User: What surface does this minibinder cover on its target, an R3H domain-containing protein from the Microgenomates group?

Target: MDNKDRNKIILELTCELLEKLNHEVENAFVEDVEGEENQVLVSLTVVRPGALIGLRGRNLAAIQLVLSLMVKVKFGEWVRVLLDINNYREEQKTRLQEMARDLAKRVMETGKSAEMMAMSSYERRLCHMAIQEIEGITSESEGEGEMRHLVIKKV

Starting binder: SYDMDNEDDQMRFLRDELNGASDDAGLAFARASLELFARSAKEAGVDIEKDEFLRVARREVRVLQKRLPELEAKAAARQ

Co-folded model of the target and the binder:
Amino acid sequence: MDNKDRNKIILELTCELLEKLNHEVENAFVEDVEGEENQVLVSLTVVRPGALIGLRGRNLAAIQLVLSLMVKVKFGEWVRVLLDINNYREEQKTRLQEMARDLAKRVMETGKSAEMMAMSSYERRLCHMAIQEIEGITSESEGEGEMRHLVIKKV
Amino acid sequence: SYDMDNEDDQMRFLRDELNGASDDAGLAFARASLELFARSAKEAGVDIEKDEFLRVARREVRVLQKRLPELEAKAAARQ
């Protein structure tokens, strides 16, 4: 079977599984993974990527394994199916940056420092980038480990 | 604690995810996986009894099919 024909069926299986999980799938496409013989990547957009990915990525890992098993059943060959769900990351980036900007605006108006929730170093960097161009505002990380968070202050 | 490059660990992970479903998302995943797996095997005409890897997966799916109504009833009672 041509890899293009196989990959089209994999894409259809992926979209059907996600729709049964109550995810509306948009902009879905499939491609071979360069340099990997029996690996395909399905890229797609869903409205709620966090629910699809799940805690520590466990839902995503389970979904990817089930898809690979369905491919084994259908084609008799093991193909690792990977999902790239990028709208979740872009949505969370936008949401965190909007939250940081809103807090910075309040800090400018009140003069009182504001603390954000505990978040990862990547998330703190996104928030810092969102407000670094705002004159009169600065931010610093405070706390340790999982409690580490951003504090937004007036200069 | 799963090596996802190891077939035995892949099957153990799948079993744990399908049999450990206890919230709405886990139950939805179990139901959808059961339905699609069973249909894919039927449509392909695959003799899954001769494929040791798929036979184990099918067994875990059948066990979950038996448990799913009970798990759904427990979730409804908690509301």

Advisor: It covers a mostly helical face. The middle is hydrophobic, including target residues L17, L21, A62, L65, V66, L69, M70 and V73, and is bordered by the charged E16, K20, R58, K72 and K74. The binder meets it with its first two helices and nearby loops. All structures and binding effects here are model predictions, so experiments might show something different.

User: What does A32->W do in the binder's second helix?

Advisor: It is predicted to impair binding. The alanine rests against target K20, and with tryptophan the binder cannot be placed reliably. There may be too little room for a large ring. The starting sequence remains the working design.

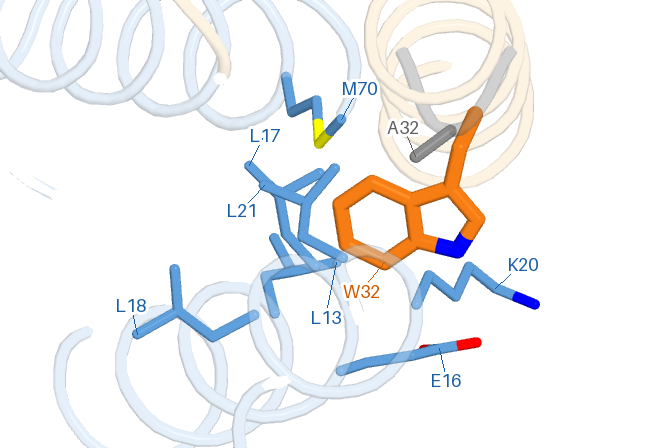
A32->W laid onto the earlier pose, with the old side chain gray, the new one orange and target residues, including L17, K20 and L21, blue. Throughout, dashed lines are the polar contacts of just the one model drawn; the description keeps to bonds found in a majority of the models.

User: And F53->L, in the loop after that helix?

Advisor: Predicted affinity decreases. Binder F53 touches target L69 and W78, while the leucine variant has no dependable docking arrangement. Leucine may lack the broad face that the ring offers, and phenylalanine stays.

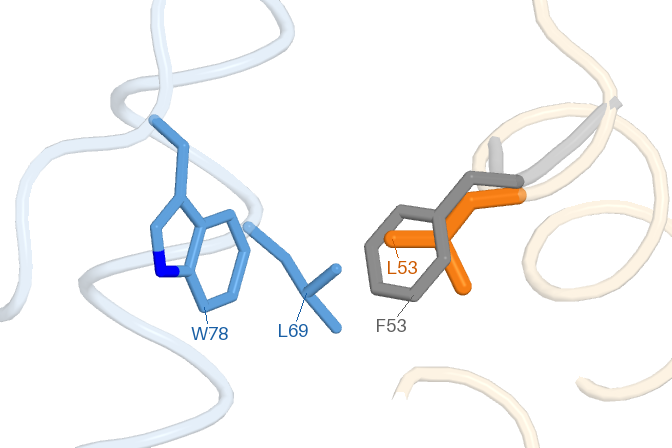
F53->L laid onto the earlier pose, beside target L69 and W78.

User: How does E17->L fare in the first helix?

Advisor: It is expected to hurt, so it is dropped. The glutamate forms a salt bridge with target R58 and touches A62. Leucine cannot supply that charge pairing, which may be why the variant's position is uncertain.

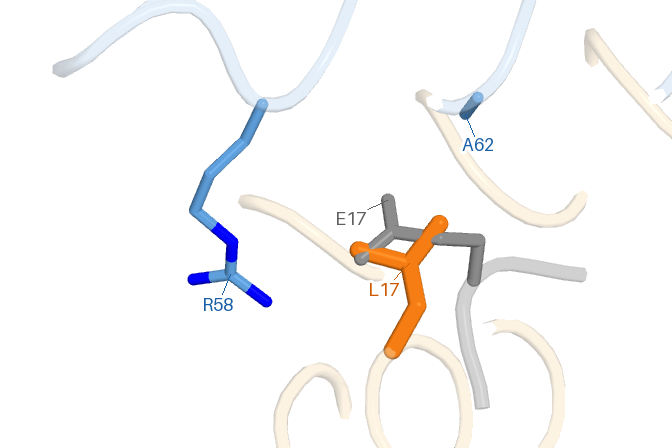
E17->L with target R58 and A62.

User: What about S33->V in the second helix?

Advisor: This mutation is expected to reduce affinity, and is set aside. Serine lies against target V66, and the variant yields no trustworthy complex. Valine would seem to suit that nonpolar neighbor, so the contacts don't explain the result.

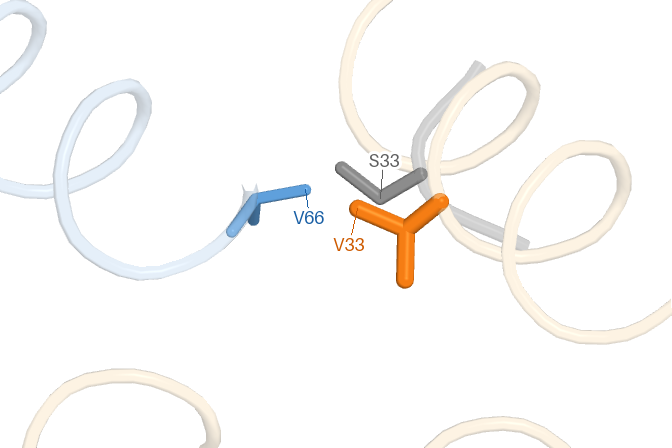
S33->V beside target V66.

User: What happens with A28->R in the same helix?

Advisor: Predicted affinity increases. Alanine only grazes target L21, whereas arginine lies along K20, L21 and N22. No salt bridge appears, so the benefit probably comes from the longer side chain covering more surface. R28 joins the working design.

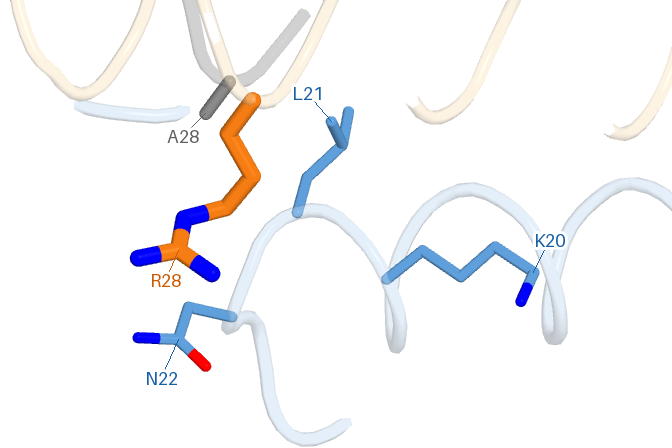
A28->R with target K20, L21 and N22.

User: And S33->V with R28 in place?

Advisor: Now it is predicted to improve binding, and it is carried forward. Like serine, valine meets target V66, but with a wholly nonpolar side chain. Elsewhere, binder V46 gains target G76 and binder F53 gains K72, while binder M11 and L36 lose L69 and M70, respectively. R28 may steady the complex enough for valine to be useful: the same mutation can fare differently in different backgrounds.

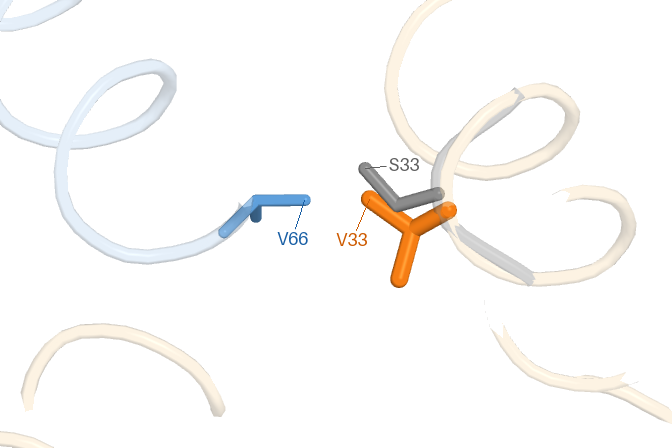
S33->V next to target V66.

User: What does Y2->W do near the binder's N-terminus?

Advisor: It is expected to reduce affinity sharply, so tyrosine stays. This loop residue only brushes target R58, yet with tryptophan no reliable binding mode emerges. So faint a contact doesn't account for so large an effect.

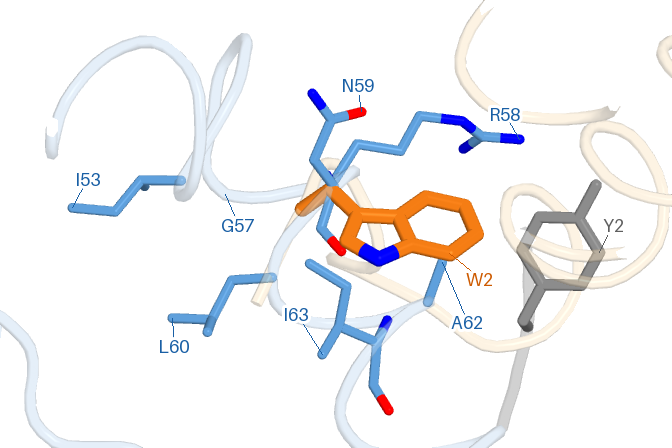
Y2->W laid onto the earlier pose, near target G57, R58 and N59.

User: How about R28->Y?

Advisor: Predicted affinity decreases greatly, and arginine is retained. The variant's placement becomes doubtful. A rigid ring may be unable to follow the surface around target K20, L21 and N22 as a flexible arginine does.

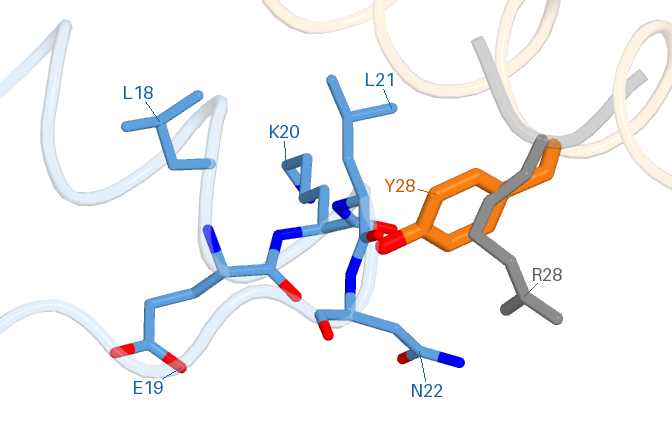
R28->Y laid onto the earlier pose, near target K20, L21 and N22.

User: What comes of F13->Y in the first helix?

Advisor: It is predicted to impair binding severely. Binder F13 sits against target R58, A61 and A62, and the tyrosine variant cannot be docked with confidence. The added hydroxyl may be crowded, or buried without a hydrogen-bond partner. The working design keeps phenylalanine.

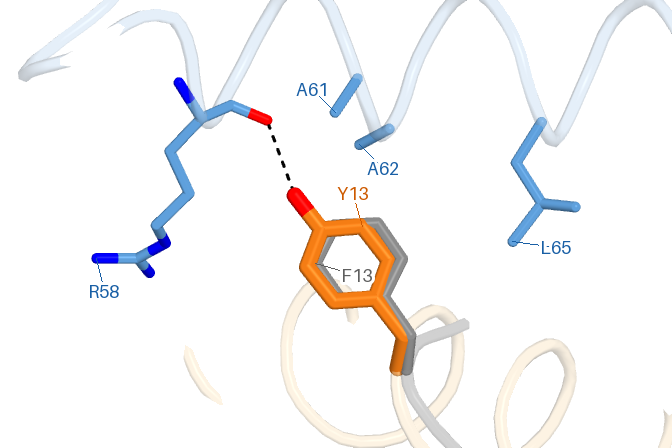
F13->Y with target R58, A61, A62 and L65.

User: And A44->V, at the end of the second helix?

Advisor: That is expected to hurt badly, so alanine remains. Alanine touches target V73, while valine touches K74 instead. Binder L36 regains target M70, but binder F53 loses K72. A branched side chain may shift this end of the helix, though these modest changes hardly explain the size of the drop.

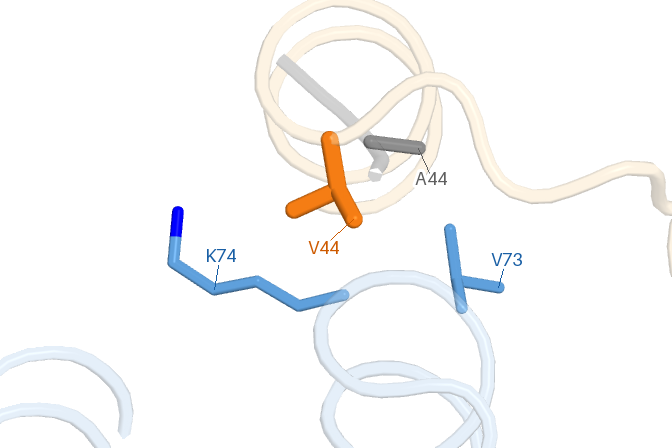
A44->V with target V73 and K74.

User: What does S40->L do, one turn earlier?

Advisor: It is expected to enhance affinity. Serine contacts target V73, whereas leucine reaches L13 and M70, and binder L36 also picks up M70. Covering this hydrophobic patch apparently outweighs losing the salt bridge from binder E43 to target K74 and the contact from binder F53 to K72. L40 enters the working design.

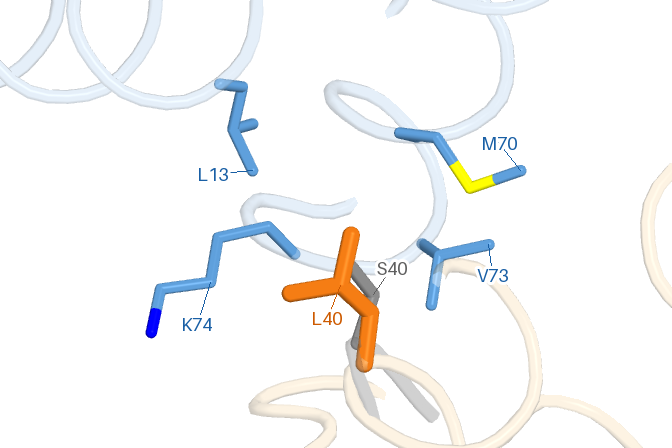
S40->L among target L13, M70, V73 and K74.

User: How does L14->P fare in the first helix?

Advisor: Predicted affinity decreases steeply, and leucine is kept. It makes only glancing contact with target L65, V66 and L69, but the proline variant has no well-defined place on the target. Proline lacks the backbone NH needed for helical hydrogen bonding, so it likely distorts the helix carrying binder F13 and E17.

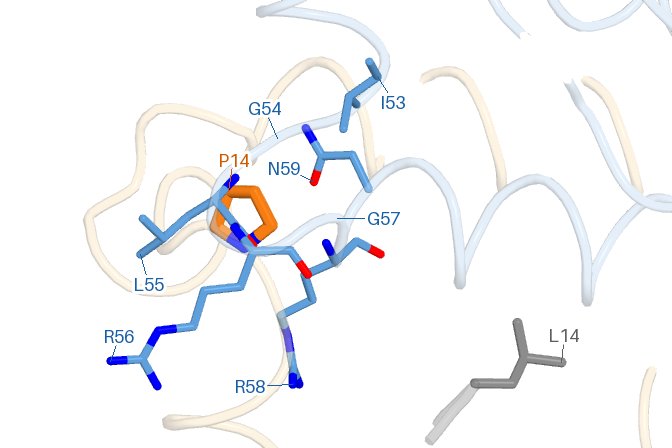
L14->P laid onto the earlier pose, with target residues I53 through N59.

User: What about F29->D in the second helix?

Advisor: This is predicted to impair binding greatly. Phenylalanine nestles among target L21, A62, I63 and V66. Aspartate makes no lasting contact, and the binder sits differently, probably because burying a charge in that nonpolar patch is costly. F29 stays.

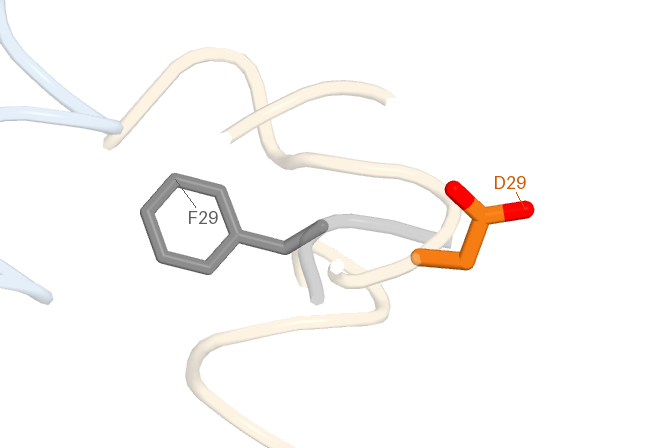
F29->D with the old binder laid onto the new pose and no target residue close enough to draw.

User: And D5->S, in the binder's opening loop?

Advisor: It is expected to reduce affinity, so it is left out. Aspartate makes a salt bridge with target R80, while serine finds no steady partner. Binder E17 also loses target A62, and binder F37 loses M70. The charge pair may help position the binder from the edge of the site.

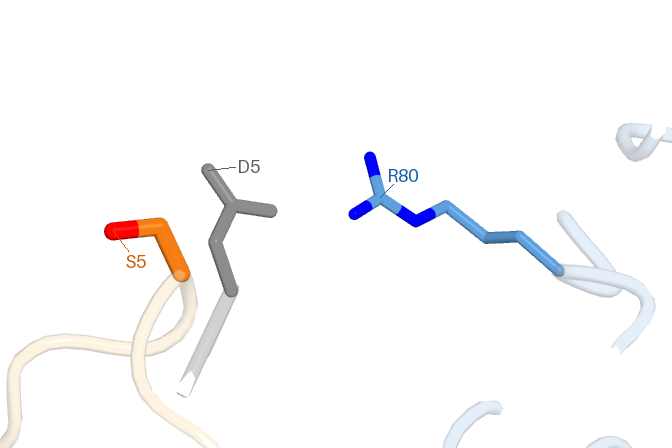
D5->S with target R80.

User: What does A21->L do, in the loop between the first two helices?

Advisor: Predicted affinity increases markedly, and the working design takes on the leucine. Alanine has no consistent target contact, and leucine merely skims N59. Elsewhere, binder E7 gains a salt bridge with target K72, and binder L14 settles onto A62 and L65. Binder Q10, R28 and F29 lose target W78, K20 and A62, respectively. The benefit may therefore come from a reseating of the first helix more than from leucine's own contact.

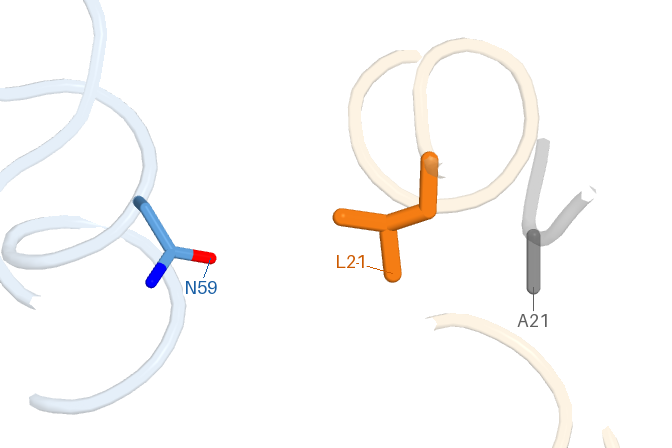
A21->L near target N59, with the old binder laid onto the new pose.

User: How about L54->M, in the loop after the second helix?

Advisor: Predicted affinity is essentially unchanged. Both side chains lie against target K72 and V73, suggesting that either similarly sized hydrophobic residue can serve. Leucine is retained.

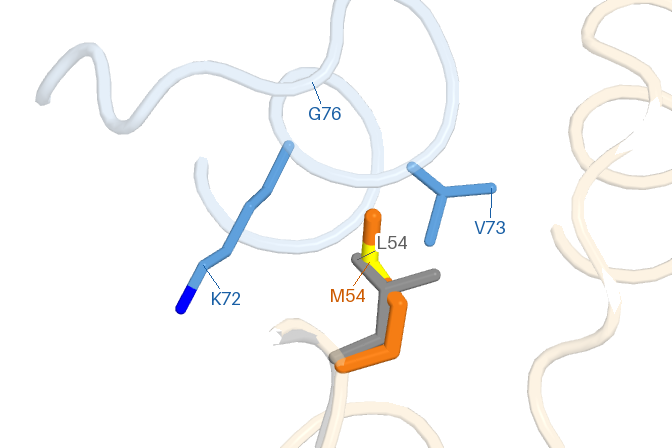
L54->M with target K72, V73 and G76.

User: What happens with V33->I?

Advisor: It is expected to hurt considerably, so valine stays. Valine now touches target V66 and M70, while isoleucine keeps only V66. Binder L14 trades target A62 and L65 for V66, binder M4 loses L65, and binder F29 gains A62 and I63. Even one extra carbon here seems to disturb how the helices sit.

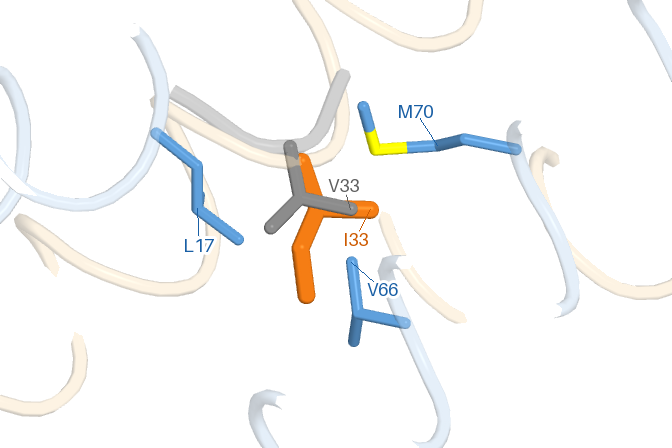
V33->I with target L17, V66 and M70.

User: And F53->W?

Advisor: It is predicted to leave binding about the same. In the working design, F53 makes a backbone hydrogen bond to target K72 and rests against K72, G76 and E77. Tryptophan preserves all but the E77 contact. The larger ring appears to be tolerated without adding anything, and phenylalanine remains.

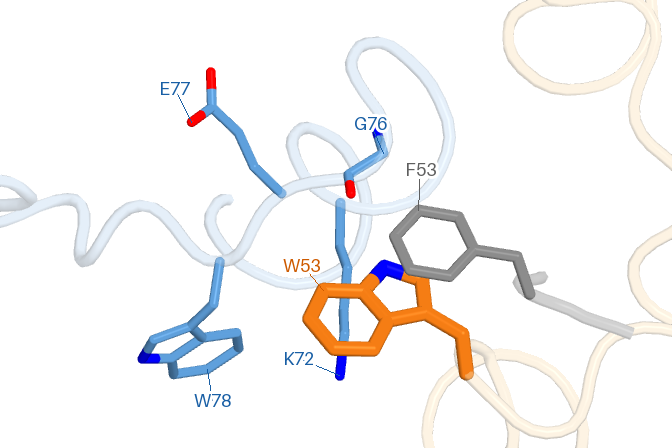
F53->W with target K72, G76, E77 and W78.

User: What does V33->W do?

Advisor: It is expected to reduce affinity substantially, and is not adopted. Tryptophan keeps target V66 but meets L69 in place of M70. Binder M11 gains target L69 and binder L14 gains V66, while binder M4, L36 and F37 lose L65, L13 and L69, respectively. As with isoleucine, extra bulk probably displaces neighboring side chains.

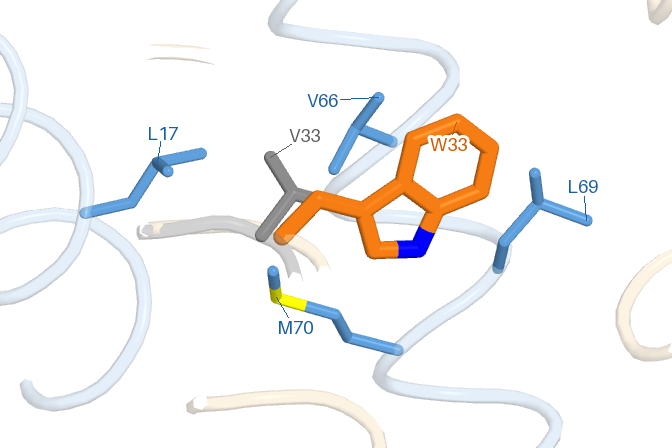
V33->W with target L17, V66, L69 and M70.

User: Which design ranks best overall, and what does this target want from a binder?

Advisor: The best combines A21->L, A28->R, S33->V and S40->L, and is predicted to bind far better than the start, with a confidently modelled interface.

Its sequence: SYDMDNEDDQMRFLRDELNGLSDDAGLRFARAVLELFARLAKEAGVDIEKDEFLRVARREVRVLQKRLPELEAKAAARQ

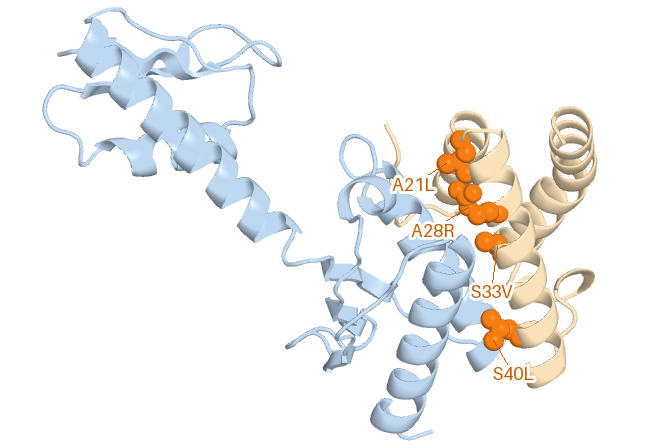
The whole final complex, with the target pale blue, the binder pale orange and side chains that differ from the start as orange spheres.

The predictions favor a closely fitted hydrophobic center. On the binder's second helix, F29 covers target L21 and V66, V33 meets V66 and M70, and L40 reaches L13 and M70, with binder L36 and F37 alongside. On the first helix, F13 and L14 cover the target around A62 and L65. Toward the edges, the binder does best with leucine at 21, an aromatic ring at 53, leucine or methionine at 54, and a long, flexible arginine at 28. Valine at 33 is expected to help only once that arginine is present.

Around this center, the predictions favor complementary charges. Variants support acidic residues at binder 17, facing target R58, and at binder 5, although its bridge to R80 is not seen in the final complex. Binder E7, E35, R39 and E43 pair with target K72, K20, E16 and K74, respectively, but no variant isolates their contributions.

The predictions disfavor a negative charge at binder 29, proline at 14, tyrosine at 13 or 28, and tryptophan at 2. They also argue against added bulk where small side chains already fit: alanine at 32 and 44, and valine at 33.